Mutating a minibinder against a bacterial DUF2188 family protein

The target was a bacterial DUF2188 family protein, with this sequence: MANSNNYWTHQRPDGTWATKREGGTNASSVSPTQAEEWERNKELARESGGEAFLTNREHKIRERNTYGNDPRKTKG

The starting design was a 78-residue minibinder: SELERLRREIKRLIRQIPDPLERRMMNFILDDMEEFLERARRSGALSARLRRRVIRSYRSIIELLRSILREAREQQAA

The predicted pose of the binder on its target:
């Protein structure tokens, strides 16, 4: 969980939204809208068993989804 | 250059963030901004307008970082 499969989405200066794997060299995806890119981020994080993070235009964390050993998968 | 100076200041401030999640967030943002800038430079798409937007974004990030550090200082004082 610590860092290797975490994906972050933020808005770029041209108004597009980018998702990048933490520690990666290139953006994994770029889309014109936050909603499209957030869904792509969640797919990437789920496939890798990591975490998906979304920041707003002011760079605050808005959403966090954890997919690996996530205790919340066990409902009660 | 102004961009290089701002980038160095951002890195300096990030190192001071005590919360590991906030530090990871700010590193991610800076890394993607640098990739965006480098791609624009290589393709010749770094217009004066786009350069000004990047400068404004870097300055906004510095303001955010100073806010984060101020809040951390206040928590230590409590």
């Amino acid at each position: 969980m610590a860092n290797s499969n975490n994906y972050w989405t933020h808005q770029r200066p041209d108004g597009t939204w980018a998702t990048k794997r933490e520690g990666g060299t290139n953006a994994s995806s770029v889309s014109p809208t936050q909603a499209e890119e957030w869904e792509r981020n969640k797919e990437l994080a789920r496939e890798s068993g990591g975490e998906a993070f979304l920041t707003n235009r002011e760079h605050k964390i808005r959403e966090r989804n954890t997919y690996g050993n996530d205790p919340r998968k066990t409902k009660g | 250059s102004e961009l290089e100076r701002l980038r160095r200041e951002i890195k300096r401030l990030i190192r001071q963030i005590p919360d590991p999640l906030e530090r990871r967030m700010m590193n991610f943002i800076l890394d993607d901004m640098e990739e965006f800038l480098e791609r624009a430079r290589r393709s010749g798409a770094l217009s004066a307008r786009l350069r000004r937007r990047v400068i404004r974004s870097y300055r906004s990030i510095i303001e955010l970082l100073r806010s984060i550090l101020r809040e951390a200082r206040e928590q230590q004082a409590a």

Nothing here was measured; all structures and binding effects are computational predictions.

The first mutant changed binder Asp32 to Tyr. On helix 2, the aspartate packed against and hydrogen-bonded to target His10 and formed a salt bridge with Arg12. Versus the baseline, the best design so far, the mutant was predicted to bind worse. It had no reliable docked structure, perhaps because a bulky, neutral ring cannot replace a compact carboxylate.

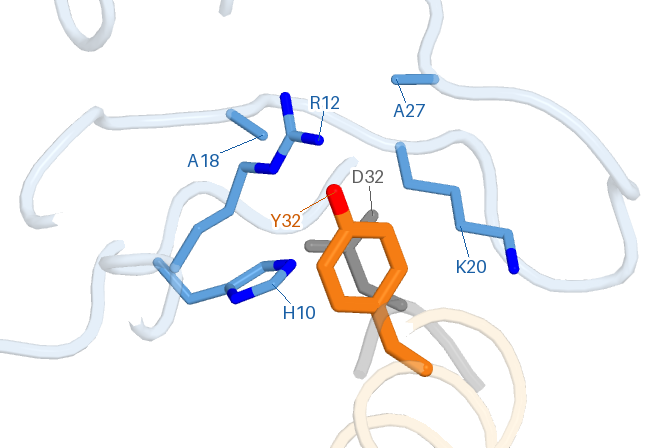
Asp32 to Tyr near target His10 and Arg12, with the old side chain gray, the new one orange and target residues blue. Here and below, any dashes link polar atoms that lie close in one sampled model; the text follows the consensus of the predictions, so the two can differ.

Next came binder Asp32 to Asn, at the same site by target His10 and Arg12. With this substitution, recognition of the target was expected to deteriorate, and again no dependable complex emerged. Asparagine keeps the size but loses the charge, suggesting that the salt bridge mattered. Asp32 stayed.

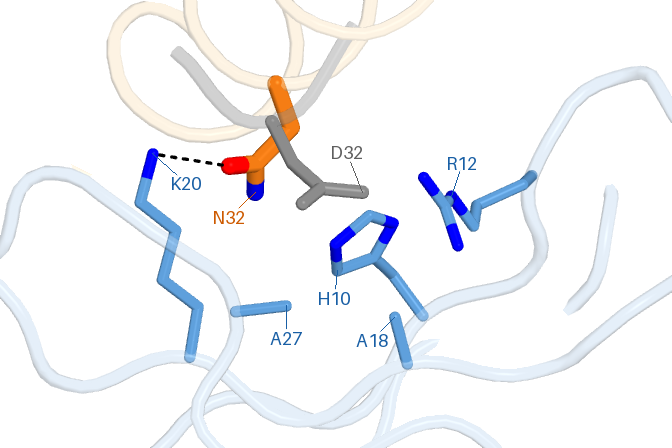
Asp32 to Asn near target His10 and Arg12.

One position earlier, binder Asp31, which only grazed target Lys20, went to Glu. When glutamate was put in, predicted affinity roughly held. The longer acid also just brushed Lys20, so the extra reach apparently bought nothing, and the baseline stood.

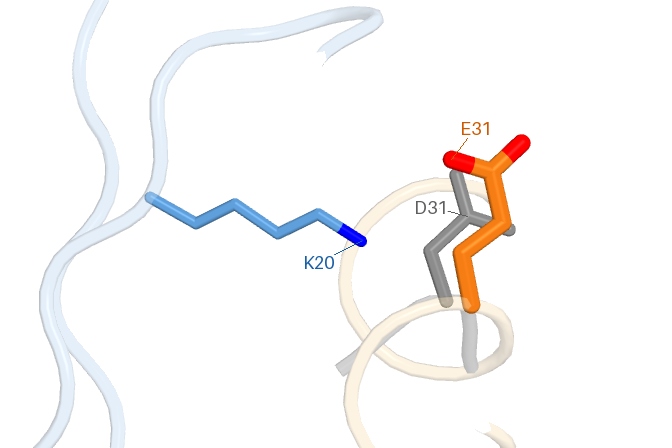
Asp31 to Glu beside target Lys20.

Binder Phe28 to Met replaced a helix 2 ring lying against target Trp8, Thr9, His10 and Lys20. With methionine, the modelled binder held the target about as firmly. All but the Thr9 contact survived, so a flexible hydrophobic chain seemed an adequate substitute, though it was not adopted.

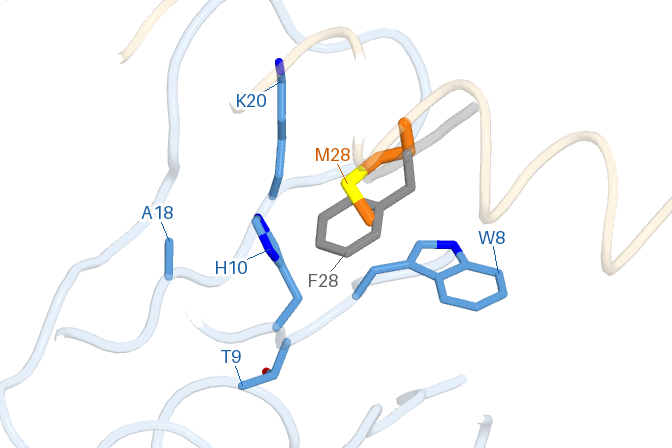
Phe28 to Met near target Trp8, Thr9, His10 and Lys20.

A turn away, binder Met25 to Ser shortened a side chain resting on target Trp8, Thr55 and Ile61. The serine form was predicted to grip more tightly, and became the baseline. It still met Trp8 and Ile61 but left Thr55. Possibly this partly polar site preferred something smaller and more polar.

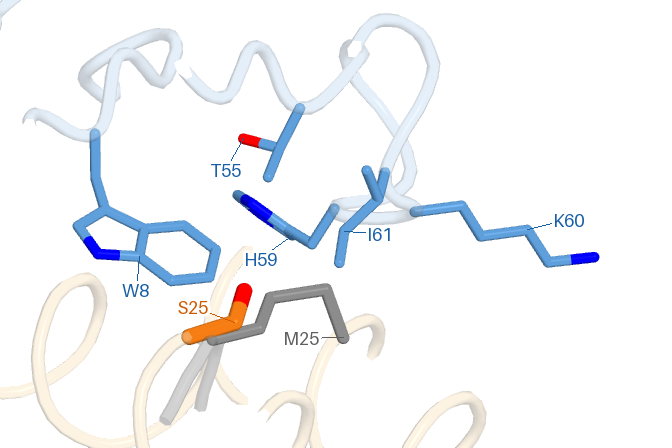
Met25 to Ser near target Trp8, Thr55 and Ile61.

Further along helix 2, binder Phe36, which covered target Arg12, Pro13 and Asp14, was changed to Lys. Introducing lysine greatly decreased computed affinity, and the binder could not be placed with confidence. Lysine probably lacked the flat surface that suits proline, and its charge may have clashed with Arg12. Phe36 remained.

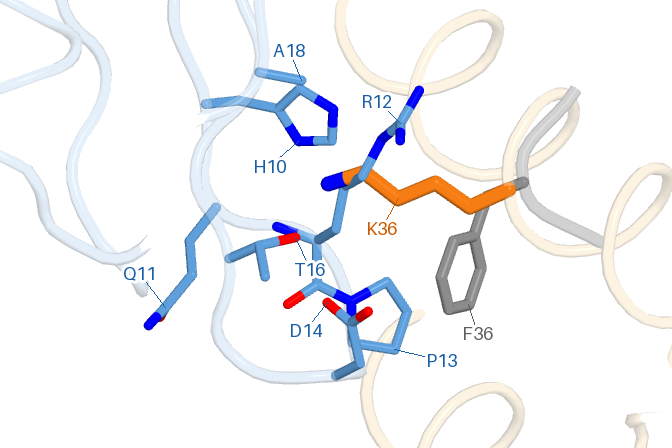
Phe36 to Lys, laid onto the earlier design's pose, near target Arg12, Pro13 and Asp14.

The next mutant combined binder Leu3 to Ile, Ser25 to Met and Glu35 to Gln. Leu3, on helix 1, had no steady target contact; Ser25 touched target Trp8 and Ile61, and Glu35 formed a salt bridge with Lys20. Against the baseline, it was predicted to bind far worse, with no trustworthy docking, and was dropped. Restoring methionine and removing the salt bridge could both have hurt, but their shares could not be separated.

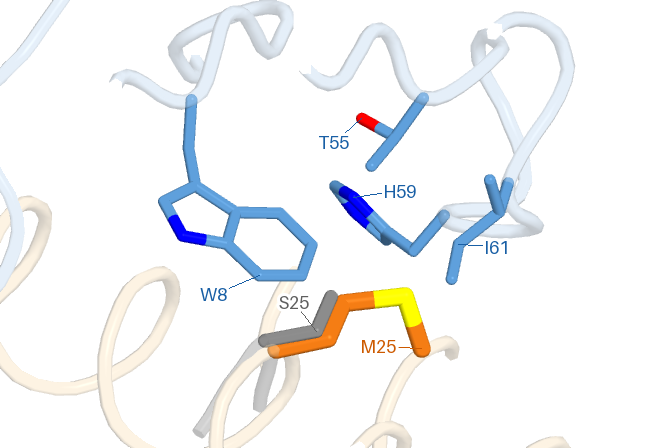
Ser25 to Met near target Trp8, Thr55 and Ile61.

Then binder Ser25, against target Trp8 and Ile61, went to Trp. Recognition was expected to deteriorate sharply, and no credible binding mode appeared. Since serine had already beaten methionine, the indole was probably too large for the site. Serine stayed.

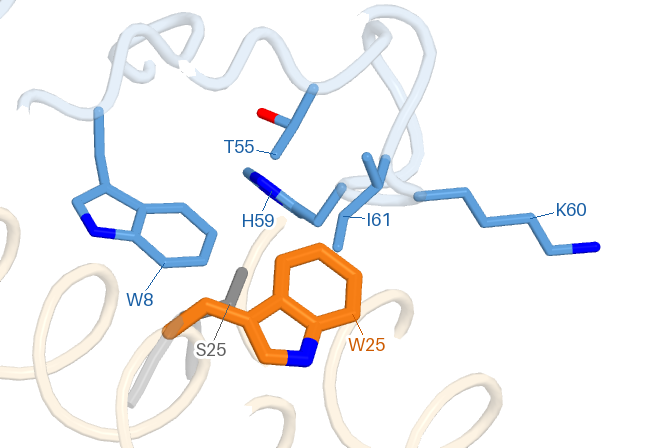
Ser25 to Trp near target Trp8 and Ile61.

Binder Asp31 to Ser revisited the position that skimmed target Lys20. When serine went in, predicted affinity rose, and the mutation was carried forward. Ser31 hydrogen-bonded to Lys20, while binder Glu35 gained contact with target Asn26 and a hydrogen bond to the Ala27 backbone. A short hydroxyl apparently fitted here better than either acid.

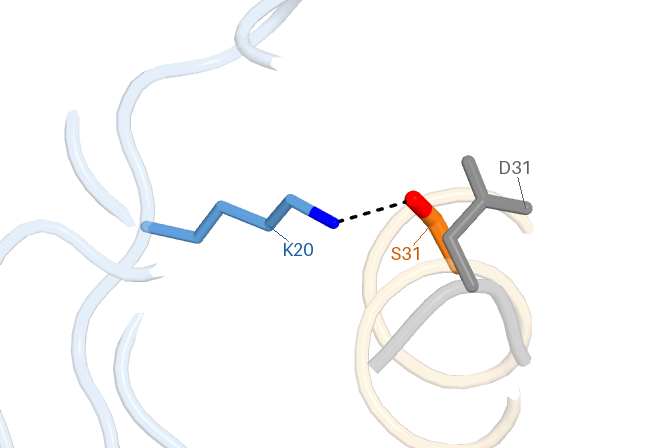
Asp31 to Ser beside target Lys20.

On helix 3, binder Ile68 to Asp altered a residue with no lasting target contact. With aspartate, the binder was computed to hold the target more firmly, giving a new baseline. Asp68 formed a salt bridge with target Lys60, likely extending the interface to a loop charge the isoleucine could not use.

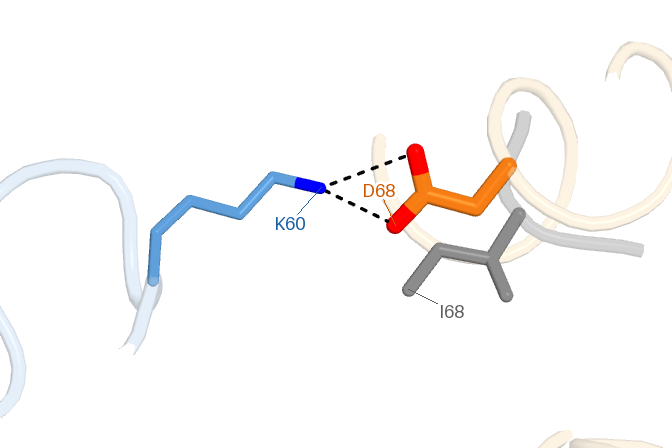
Ile68 to Asp beside target Lys60.

Back on helix 2, binder Met26, which leaned on target His59, became Tyr. The tyrosine form gripped less tightly in the prediction and was set aside. Its ring only skimmed His59 and Lys60, so in this setting it seemed to give up methionine's packing for little return.

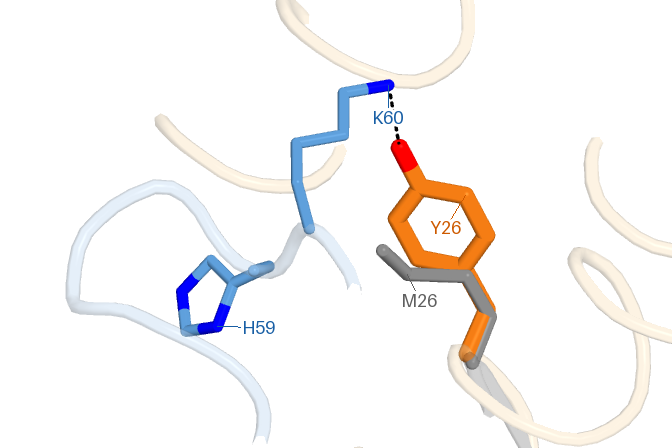
Met26 to Tyr near target His59 and Lys60.

Binder Leu50 to Ala, Arg53 to Phe and Asp68 to Glu came together on helix 3. Leu50 grazed target Asp14, Arg53 grazed Pro13, and Asp68 paired with Lys60. Introducing them greatly decreased predicted affinity and left the docking unresolved, so none was kept. Changing two marginal contacts and lengthening an acid did not obviously explain so large a loss.

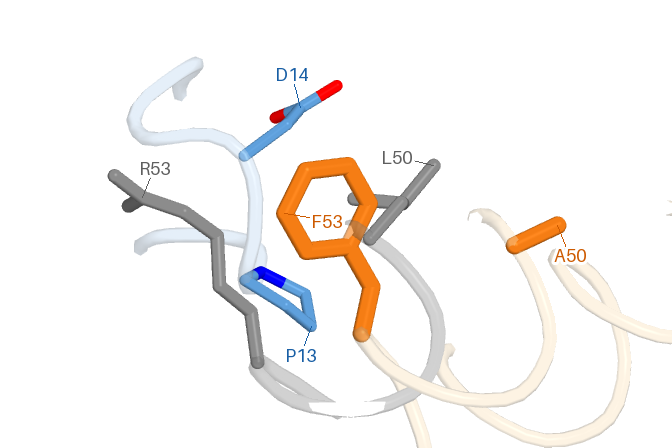
Arg53 to Phe and Leu50 to Ala near target Pro13 and Asp14.

Another mutant joined binder Ser25 to Asn, Met26 to Tyr and Leu64 to Ala. Ser25 sat against target Trp8 and Ile61, while Met26 and helix 3's Leu64 both rested on His59. Versus the baseline, it was predicted to bind far better, and all three mutations were carried forward.

Asn25 kept serine's contacts and added hydrogen bonds to target Thr55 and the His59 backbone. Tyr26 only brushed His59 and Lys60. Ala64 still met His59, its backbone hydrogen-bonded to target Lys60, and binder Ser60 gained a hydrogen bond to His59. Perhaps trimming the leucine let this loop settle closer, but no single mutation could take the credit. Tyrosine alone had been unfavorable, a reminder that mutations need judging in context.

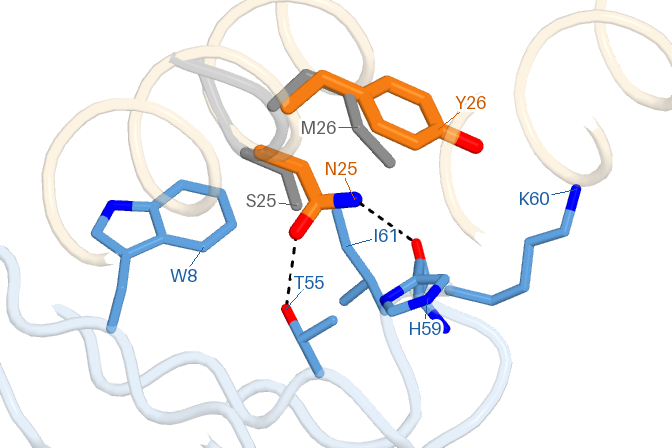
Ser25 to Asn and Met26 to Tyr near target Trp8, Thr55, His59, Lys60 and Ile61.

Binder Tyr26 to Glu, Phe28 to His and Ser31 to Trp followed. Tyr26 skimmed target His59 and Lys60, Phe28 lay on Trp8, Thr9, His10 and Lys20, and Ser31 hydrogen-bonded to Lys20. Recognition was expected to deteriorate severely; no convincing complex formed, and the baseline stood. A more polar ring at 28 and the loss of the hydroxyl at 31 were plausible causes, though neither was isolated.

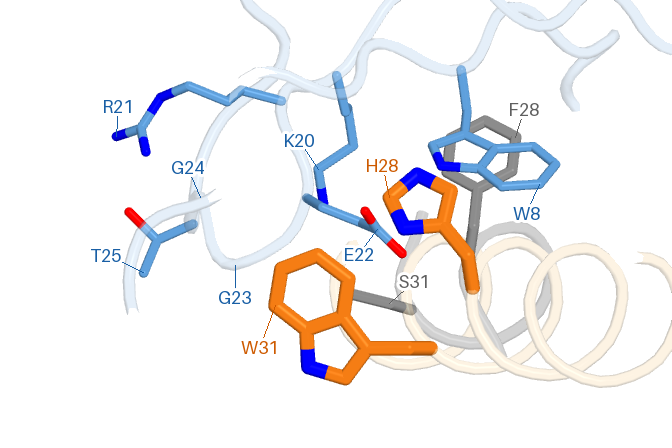
Phe28 to His and Ser31 to Trp near target Trp8 and Lys20.

Binder Tyr26 to Glu was then tried alone, at the edge of target His59 and Lys60. When glutamate was put in, predicted affinity fell steeply, so tyrosine stayed. Glu26 merely grazed His59 and formed no salt bridge with Lys60. Elsewhere, binder Arg24 lost its packing on target Trp8, Phe28 left Thr9, and Ser60 lost its hydrogen bond to His59. An unpaired charge may have unsettled the wider interface, and could have contributed to the previous result.

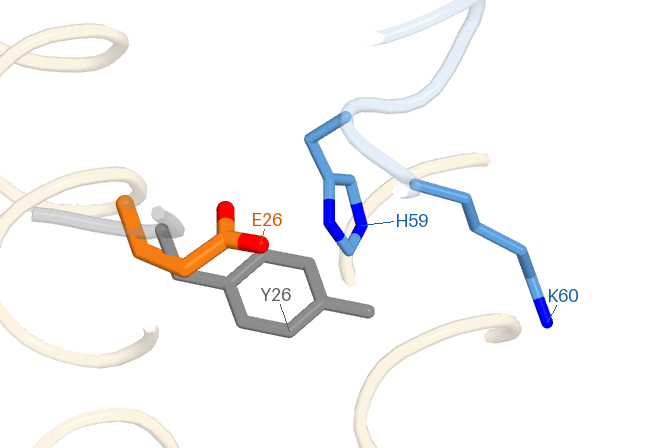
Tyr26 to Glu near target His59 and Lys60.

On helix 3, binder Ser57, in faint contact with target Pro13 and His59, became Thr. With threonine, the modelled binder held the target about as firmly. The contacts stayed faint, suggesting the added methyl found nothing to engage, and serine was retained.

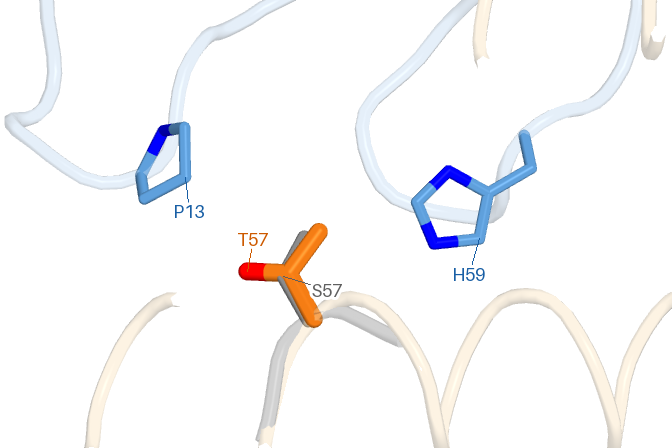
Ser57 to Thr near target Pro13 and His59.

Binder Asn25 to Met replaced the amide that packed on target Trp8 and Ile61 and hydrogen-bonded to Thr55 and the His59 backbone. The methionine form was predicted to grip less tightly. It touched target Trp8, Thr55, His59 and Lys60 without those hydrogen bonds. Binder Arg24 also lost Trp8, Ile29 lost Thr55, and Ala64 lost its backbone bond to Lys60. Asparagine stayed, its compact polar group evidently suiting the site better.

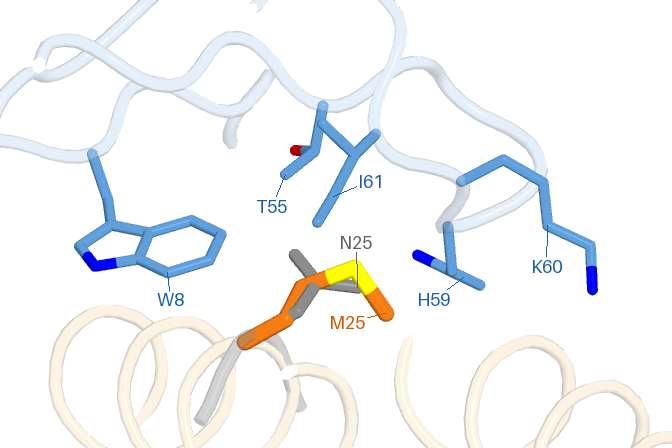
Asn25 to Met near target Trp8, Thr55, His59, Lys60 and Ile61.

Binder Ala40 to Val changed a helix 2 residue without steady target contact. Introducing valine left computed affinity essentially unchanged. It too stayed clear of the target, which probably explained the indifference, and alanine remained.

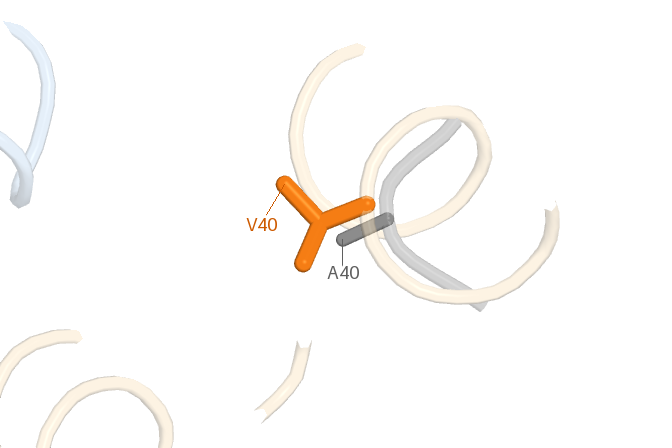
Ala40 to Val, with no target residue close enough to be drawn.

Binder Ile29 to Met was combined with Leu50 to Ala and Arg53 to Ala. Ile29 packed on target His10, Thr55 and His59, Leu50 grazed Asp14, and Arg53 rested on Pro13. Relative to the baseline, this mutant was predicted to bind far worse and was discarded. Met29 lost His10, Ala50 lost Asp14, and Ala53 still met Pro13. Binder Arg24, Phe28 and Met33 also slipped off target Trp8, Thr9 and His10, respectively. Packing along that strand apparently loosened, though no one mutation could be blamed.

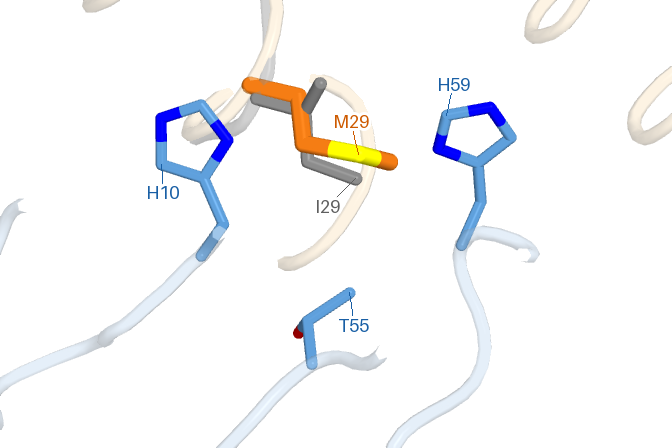
Ile29 to Met near target His10, Thr55 and His59.

The best design overall, predicted to bind far better than the start, carried Asn25, Tyr26, Ser31, Ala64 and Asp68: SELERLRREIKRLIRQIPDPLERRNYNFILSDMEEFLERARRSGALSARLRRRVIRSYRSIIEALRSDLREAREQQAA

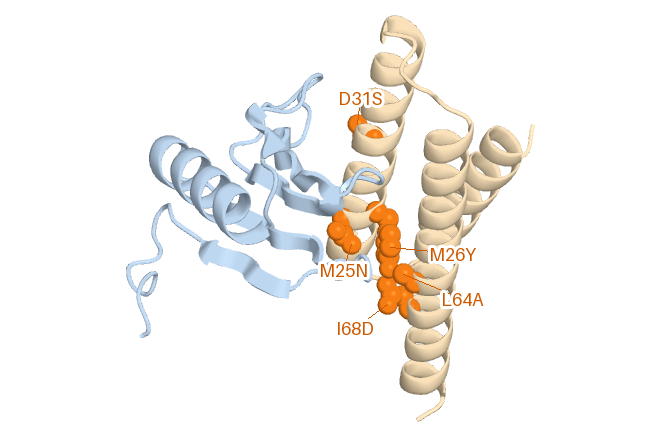
The final complex, with the target pale blue, the binder pale orange and side chains that differ from the start as orange spheres.

For this target, the predictions favored a hydrophobic helix 2 face with well-placed polar groups. Binder Leu21, Phe28, Ile29 and Met33 covered the surface around target Trp8 and His10, with methionine tolerated at 28, and Phe36 lay over Pro13. Binder position 25 did best with a compact hydrogen-bonding side chain, asparagine, alongside Tyr26 and a small Ala64 by the target's His59 loop. Position 31 preferred serine. Charges were paired: binder Asp32 with target Arg12, Glu35 with Lys20, Asp68 with Lys60, and Arg24 with Glu22.

The predictions argued against bulk at binder position 25, a neutral residue at 32, lysine at 36 and glutamate at 26, while small changes at 40 and 57 made little difference.